Scientist: A lone tyrosine sits at the end of a helix in this site, among hydrophobic side chains and several arginines. The target is a DUF550 domain-containing protein from Enterobacteriaceae, possibly just one domain of it, and the design is a 93-residue minibinder.

Target: MLQGSQPVSKREQVRREHAEWSDKTFGDVGPVGPLKHLSKEALEAAAEPDDLSEWADMQFLLWDAQRRAGISDGEITAAMEEKLKVNMARQWPEPKDGEPRQHLKPAPQTVPDSVISAAVNGIMATYADNAEDCREMVRTHVEQACRAAIQESGHG

Starting binder: MSEEDYEFIREALEELYEKVKKAKSREELKEALLENFRKVLGNPYEDPEFYVYVLNVLMDVSFWLLENMEKGVTLEEHMKYVDMKLEELRKKQ

Here is the predicted structure of the unmutated complex.
């Protein structure tokens, strides 16, 4: 396989530098902390939408949460493509400026892409790492997520 | 489970074998699985619990296929396993 192709973009350099800093500062933690922090940061950014530093903070937190969740750029891109199709097919109420957007009714019954990604990531992890004793743990977690998503989708 | 759903799932799992056999990298293998899961679980099944049962079949077949691909599993052997799992699925509904 050929190596040493294009140099990484500035955006990717900054992303990698932040990841190294985050690992040193916070250690081996999951995505929940960065996600909760992102929720707080989003409200701060909504109060000051012209403040570019707020937007930078949100981007760093989202990148970090994604990385710690084990979600690749390819996976998130595929999920975004599918979510866009679903959203474009839905009916949305007239938006109210300054309020979160909401759809009018539950989507037809489908398994969310997040559950699908979790299943496939679990399969790949147990396969690649020869962690066969973890297969049932992966199944249990994915099955529970699927049931929860199906029930929420059916109730709206 | 309708015969249409049965054949749809069966055909998708046959396609999985070919994509996994042709995969040249870990990334291509993951994409083959994602494509398969999205296709099968995107189908509108009437019973909500059926999505959970179908998800479990997809996971079982995926684990089995990946474990056995390096041993030279044939399409015939793969489809024999698939048919067994689909018959188990049929019994749940």

How do they meet?

Colleague: Binder helices 2 and 3 lie against a mostly helical surface. Residues numbered above 100, such as that tyrosine, Tyr127, are the target's, and lower numbers are the binder's. Every structure and binding outcome here is predicted rather than measured.

Scientist: What does p.Tyr51Leu do, in helix 3?

Colleague: The ranking hardly moves, so Tyr51 stays. Leucine touches Gln109, Thr110, Val111 and Ile150 just as tyrosine does, suggesting that the ring is dispensable.

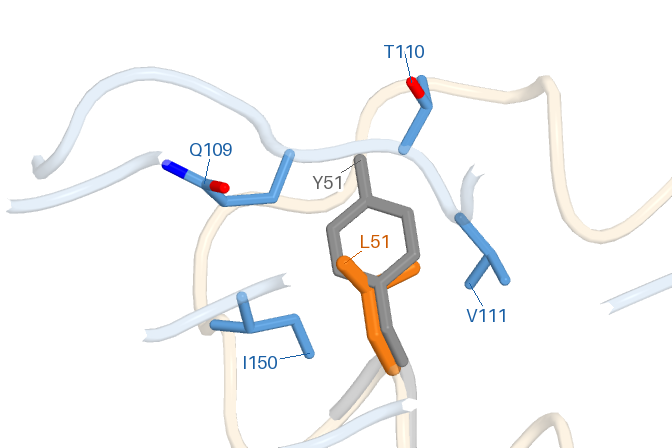
Substitution p.Tyr51Leu beside Gln109, Thr110, Val111 and Ile150, with the old side chain gray, the new orange and target residues blue. In every panel, a dashed line is a polar contact in that particular model; some don't hold up in repeat predictions, and the text doesn't count them.

Scientist: And p.Leu34Glu, in helix 2?

Colleague: The predicted effect is neutral, and Leu34 remains. Both side chains rest against Val120; perhaps this spot is exposed enough to accommodate a charge.

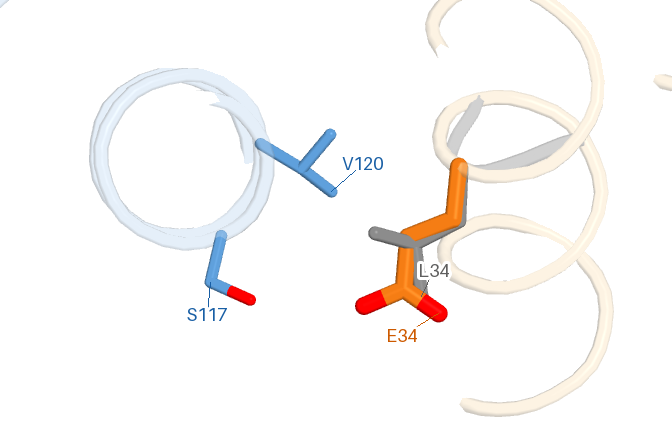
Substitution p.Leu34Glu near Ser117 and Val120.

Scientist: What about p.Leu29Phe with p.Phe37Tyr, both in helix 2?

Colleague: The pair ranks about level with the start and is dropped. Phe29 keeps Met124 and adds Tyr127, while Tyr37 holds Ile116, Ala119 and Val120 but loses Ile123. Glu67 also loses its salt bridge to Arg135, so gains and losses may cancel.

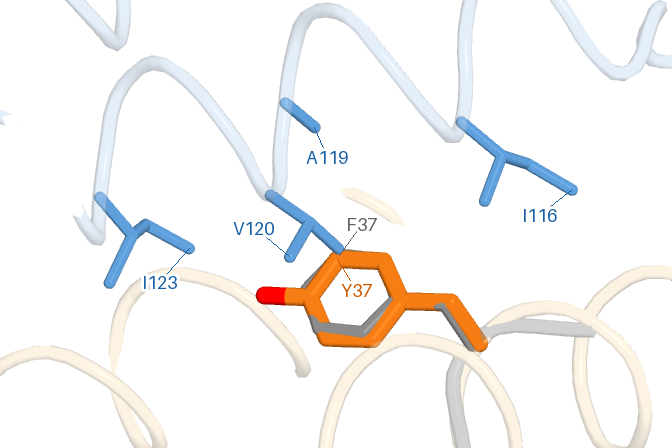
Substitution p.Phe37Tyr with Ile116, Ala119, Val120 and Ile123.

Scientist: How does p.Asn56Met fare in helix 3?

Colleague: The modelled interface improves, making this the current lead. Asparagine hydrogen-bonds to Arg139, whereas methionine lies along Arg139, Val142 and Glu143. Charged side chains have nonpolar stems, and covering those along with the valine plausibly outweighs the lost bond.

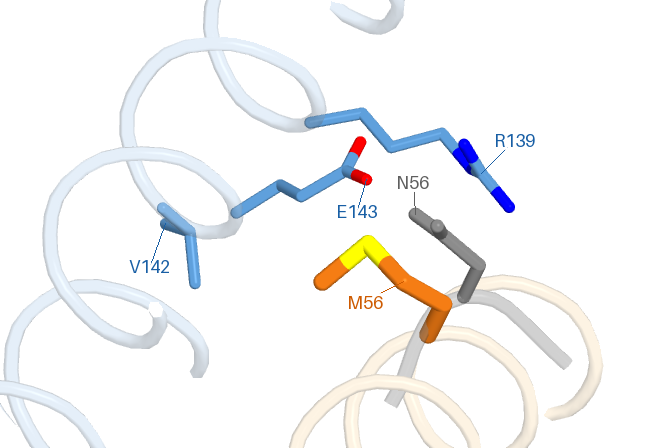
Substitution p.Asn56Met among Arg139, Val142 and Glu143.

Scientist: Next door, what follows from p.Leu55Arg?

Colleague: It ranks far worse than the current lead, so Leu55 stays. Leucine nestles against Val142 and Cys146. With arginine, the prediction offers no reliable arrangement of the complex, so its contacts are unknown. Forcing a long, charged side chain into a hydrophobic patch is the likely problem.

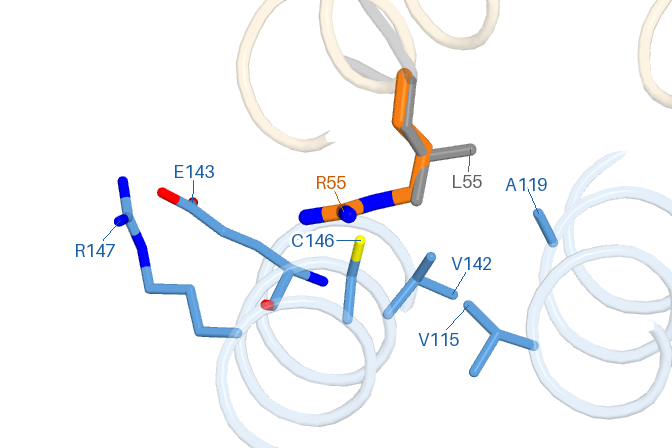
Substitution p.Leu55Arg overlaid on the earlier pose, near Val142, Cys146 and Arg147.

Scientist: Suppose position 56 takes p.Met56Phe.

Colleague: The predicted effect is negative, and methionine is retained. The ring touches Arg139 and Glu143 but misses Val142, and Val52 loses Cys146. A flexible chain seems to fit here better than a rigid ring; of the residues tried, only methionine reaches the valine.

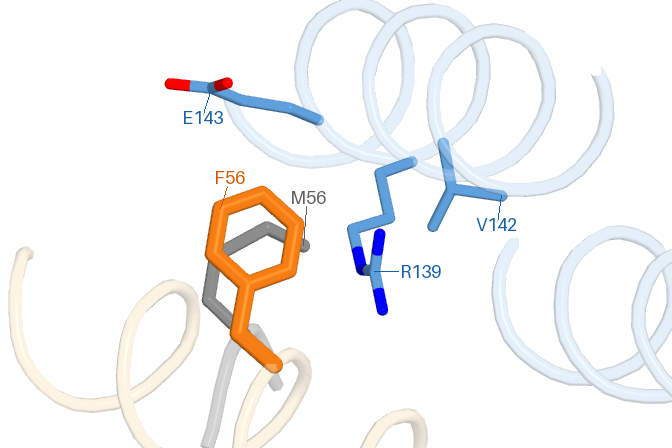
Substitution p.Met56Phe beside Arg139, Val142 and Glu143.

Scientist: In helix 2, what happens with p.Arg38Asn?

Colleague: The ranking is essentially unchanged, and Arg38 stays. Arginine forms a salt bridge with Asp113 and leans on Ile116, while asparagine only grazes them. That bridge apparently adds little, as is common when water competes for the charges.

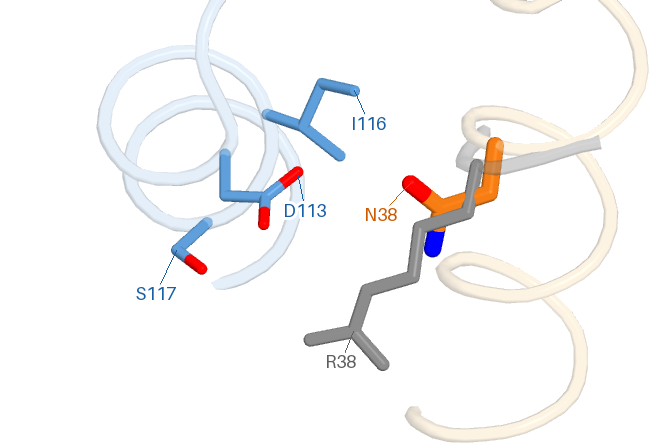
Substitution p.Arg38Asn near Asp113, Ile116 and Ser117.

Scientist: And p.Glu67Asp, toward the end of helix 3?

Colleague: It ranks better and becomes the current lead. Glutamate pairs with Arg135 but also approaches the negatively charged Glu132. Aspartate, one carbon shorter, keeps the salt bridge without that close approach, which may ease repulsion.

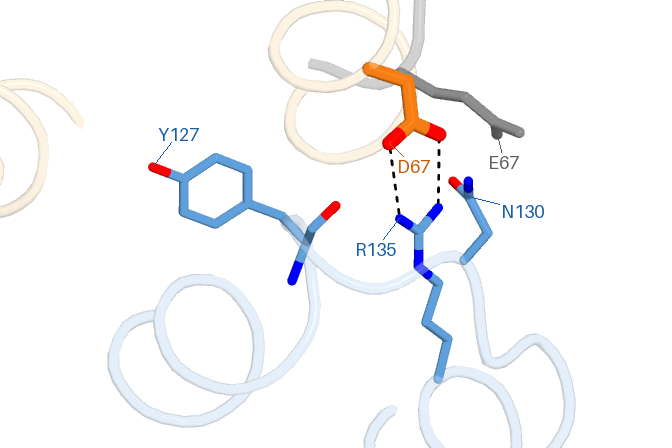
Substitution p.Glu67Asp with Tyr127, Asn130 and Arg135.

Scientist: What does a round combining p.Arg26Leu and p.Phe37Tyr give?

Colleague: The predicted effect is positive, and both enter the current lead. Leu26, in helix 2, gives up arginine's hydrogen bond to the Met124 backbone but touches the Met124 and Tyr127 side chains. Tyr37 keeps phenylalanine's partners, Ile116, Ala119, Val120 and Ile123. Extra hydrophobic coverage could explain the gain, but neither substitution is tested alone. Asp67 also sits near Glu132 in this model, so any relief there is not lasting.

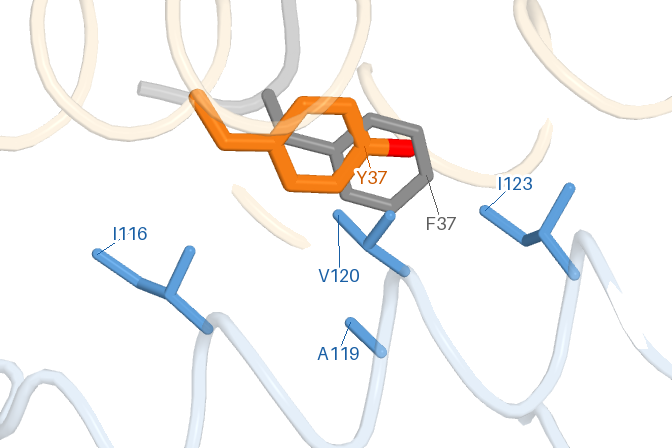
Substitution p.Phe37Tyr against Ile116, Ala119, Val120 and Ile123.

Scientist: Back in helix 3, how about p.Phe63Leu?

Colleague: The modelled interface deteriorates, so Phe63 is kept. Leucine still meets Ile123 and Arg135, but Ser62 loses Ile123 and Leu33 loses Met124. The broad ring may fill this space more fully and support the neighbouring packing.

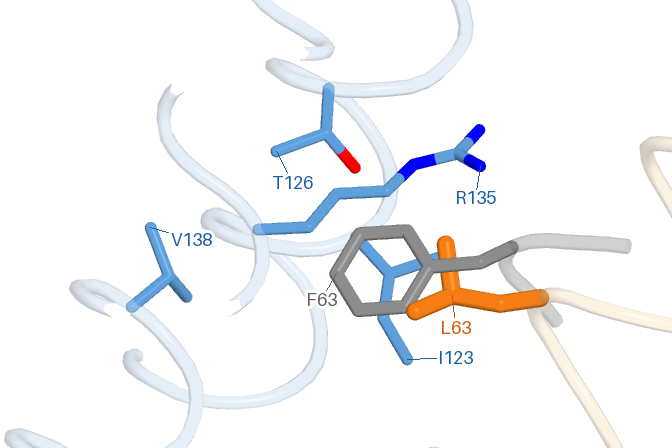
Substitution p.Phe63Leu among Ile123, Thr126, Arg135 and Val138.

Scientist: What comes of p.Leu34Phe?

Colleague: It ranks much like the current lead, which stands. The ring trades leucine's contact with Val120 for Asp113, Ile116 and Ser117. Taken with the glutamate result, this suggests a permissive position.

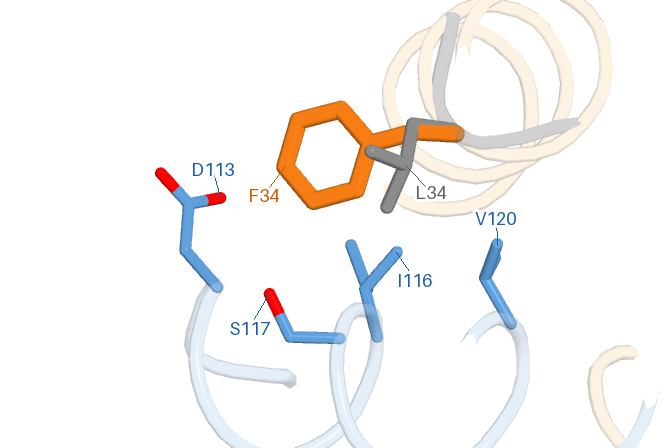
Substitution p.Leu34Phe near Asp113, Ile116, Ser117 and Val120.

Scientist: And p.Phe63Ile?

Colleague: This ranks worse and is set aside. Isoleucine retains Ile123 and Arg135, yet both Tyr37 and Ser62 lose touch with Ile123. Both smaller aliphatic residues thus loosen the contacts around Ile123, pointing to a need for the ring's size or shape.

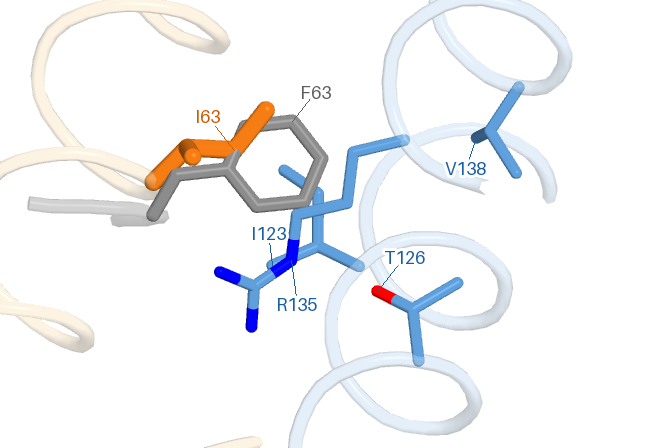
Substitution p.Phe63Ile among Ile123, Thr126, Arg135 and Val138.

Scientist: What is the outcome of p.Tyr53Leu, also in helix 3?

Colleague: The modelled interface holds steady, and Tyr53 remains. Tyrosine only brushes Arg147 and leucine has no consistent target partner, so there is probably little to gain or lose.

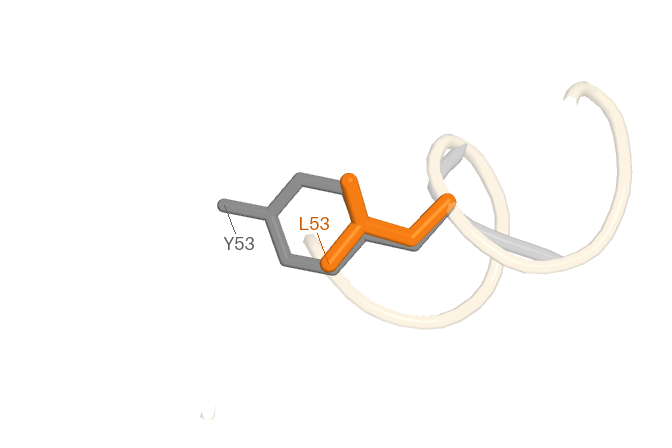
Substitution p.Tyr53Leu, with no target residue near enough to draw.

Scientist: Farther along that helix, what about p.Leu66Tyr?

Colleague: The predicted effect is negative, leaving Leu66 in place. Both residues contact Tyr127, and the new tyrosine adds a hydrogen bond to its backbone. However, Leu26 loses Tyr127 and Leu33 loses Met124. The bulkier side chain may disturb helix 2's packing more than the new bond repays.

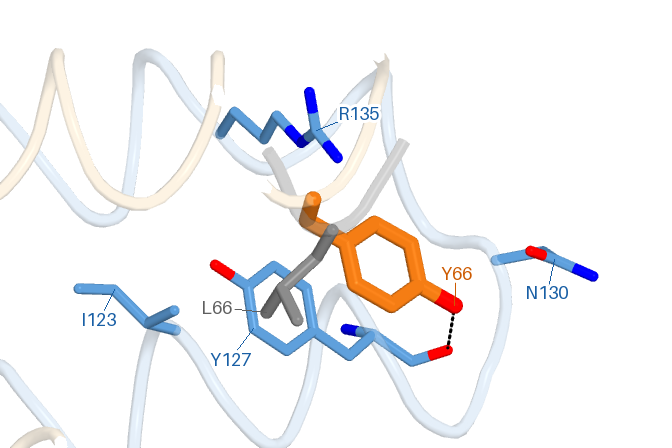
Substitution p.Leu66Tyr with Ile123, Tyr127, Asn130 and Arg135.

Scientist: And p.Pro44Ile, in the loop between helices 2 and 3?

Colleague: There is no clear change in rank, so proline stays. It makes no stable target contact, and isoleucine merely skims Pro108. This position seems too peripheral for the swap to matter.

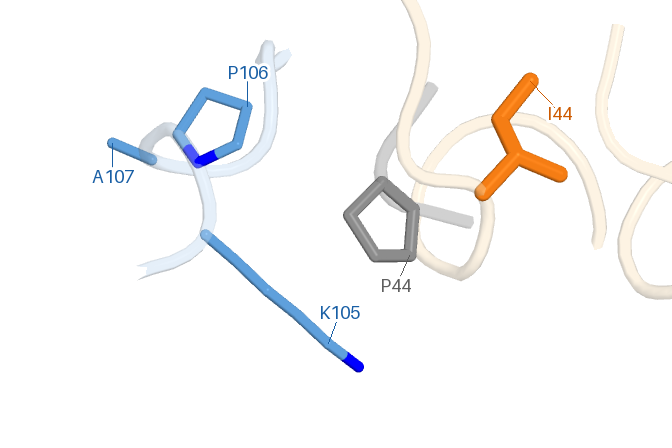
Substitution p.Pro44Ile near Lys105, Pro106 and Ala107.

Scientist: Which design comes out best overall?

Colleague: The one carrying p.Arg26Leu, p.Phe37Tyr, p.Asn56Met and p.Glu67Asp. It ranks far better than the start, and its interface is predicted with confidence.

Final binder: MSEEDYEFIREALEELYEKVKKAKSLEELKEALLENYRKVLGNPYEDPEFYVYVLMVLMDVSFWLLDNMEKGVTLEEHMKYVDMKLEELRKKQ

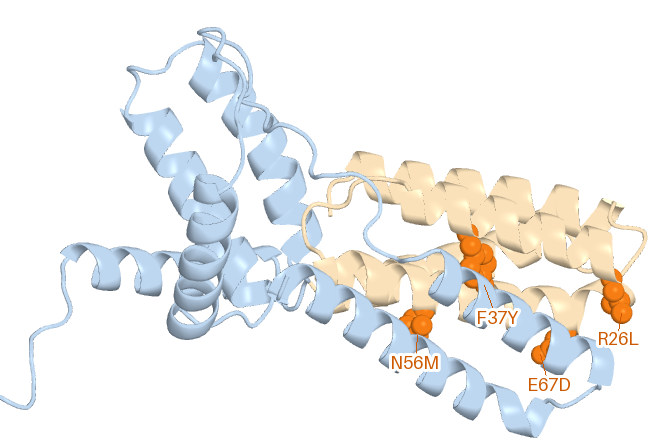
The final complex, with the target pale blue, the binder pale orange and the side chains that differ from the start as orange spheres.

Scientist: So what does this target want from a binder?

Colleague: The predictions favor a closely fitted hydrophobic face with complementary charges beside it. On helix 3, that means leucine at 55 against Val142 and Cys146, flexible methionine at 56 reaching Val142, phenylalanine at 63 against Ile123 and Arg135, and leucine at 66 beside Tyr127. On helix 2, Leu26 and Tyr37 are favored as a pair, covering the stretch from Ile116 to Tyr127.

Short, acidic Asp67 suits Arg135. Glu49 and Asp60 pair with Arg147 and Arg139, and Met59 lies in the hydrophobic patch, though those positions go untested. Positions 34, 38, 44, 51 and 53 tolerate the substitutions tried.

The predictions argue against arginine at 55 above all, and also against phenylalanine at 56, smaller aliphatic residues at 63, and tyrosine at 66, where an added hydrogen bond comes with lost packing nearby.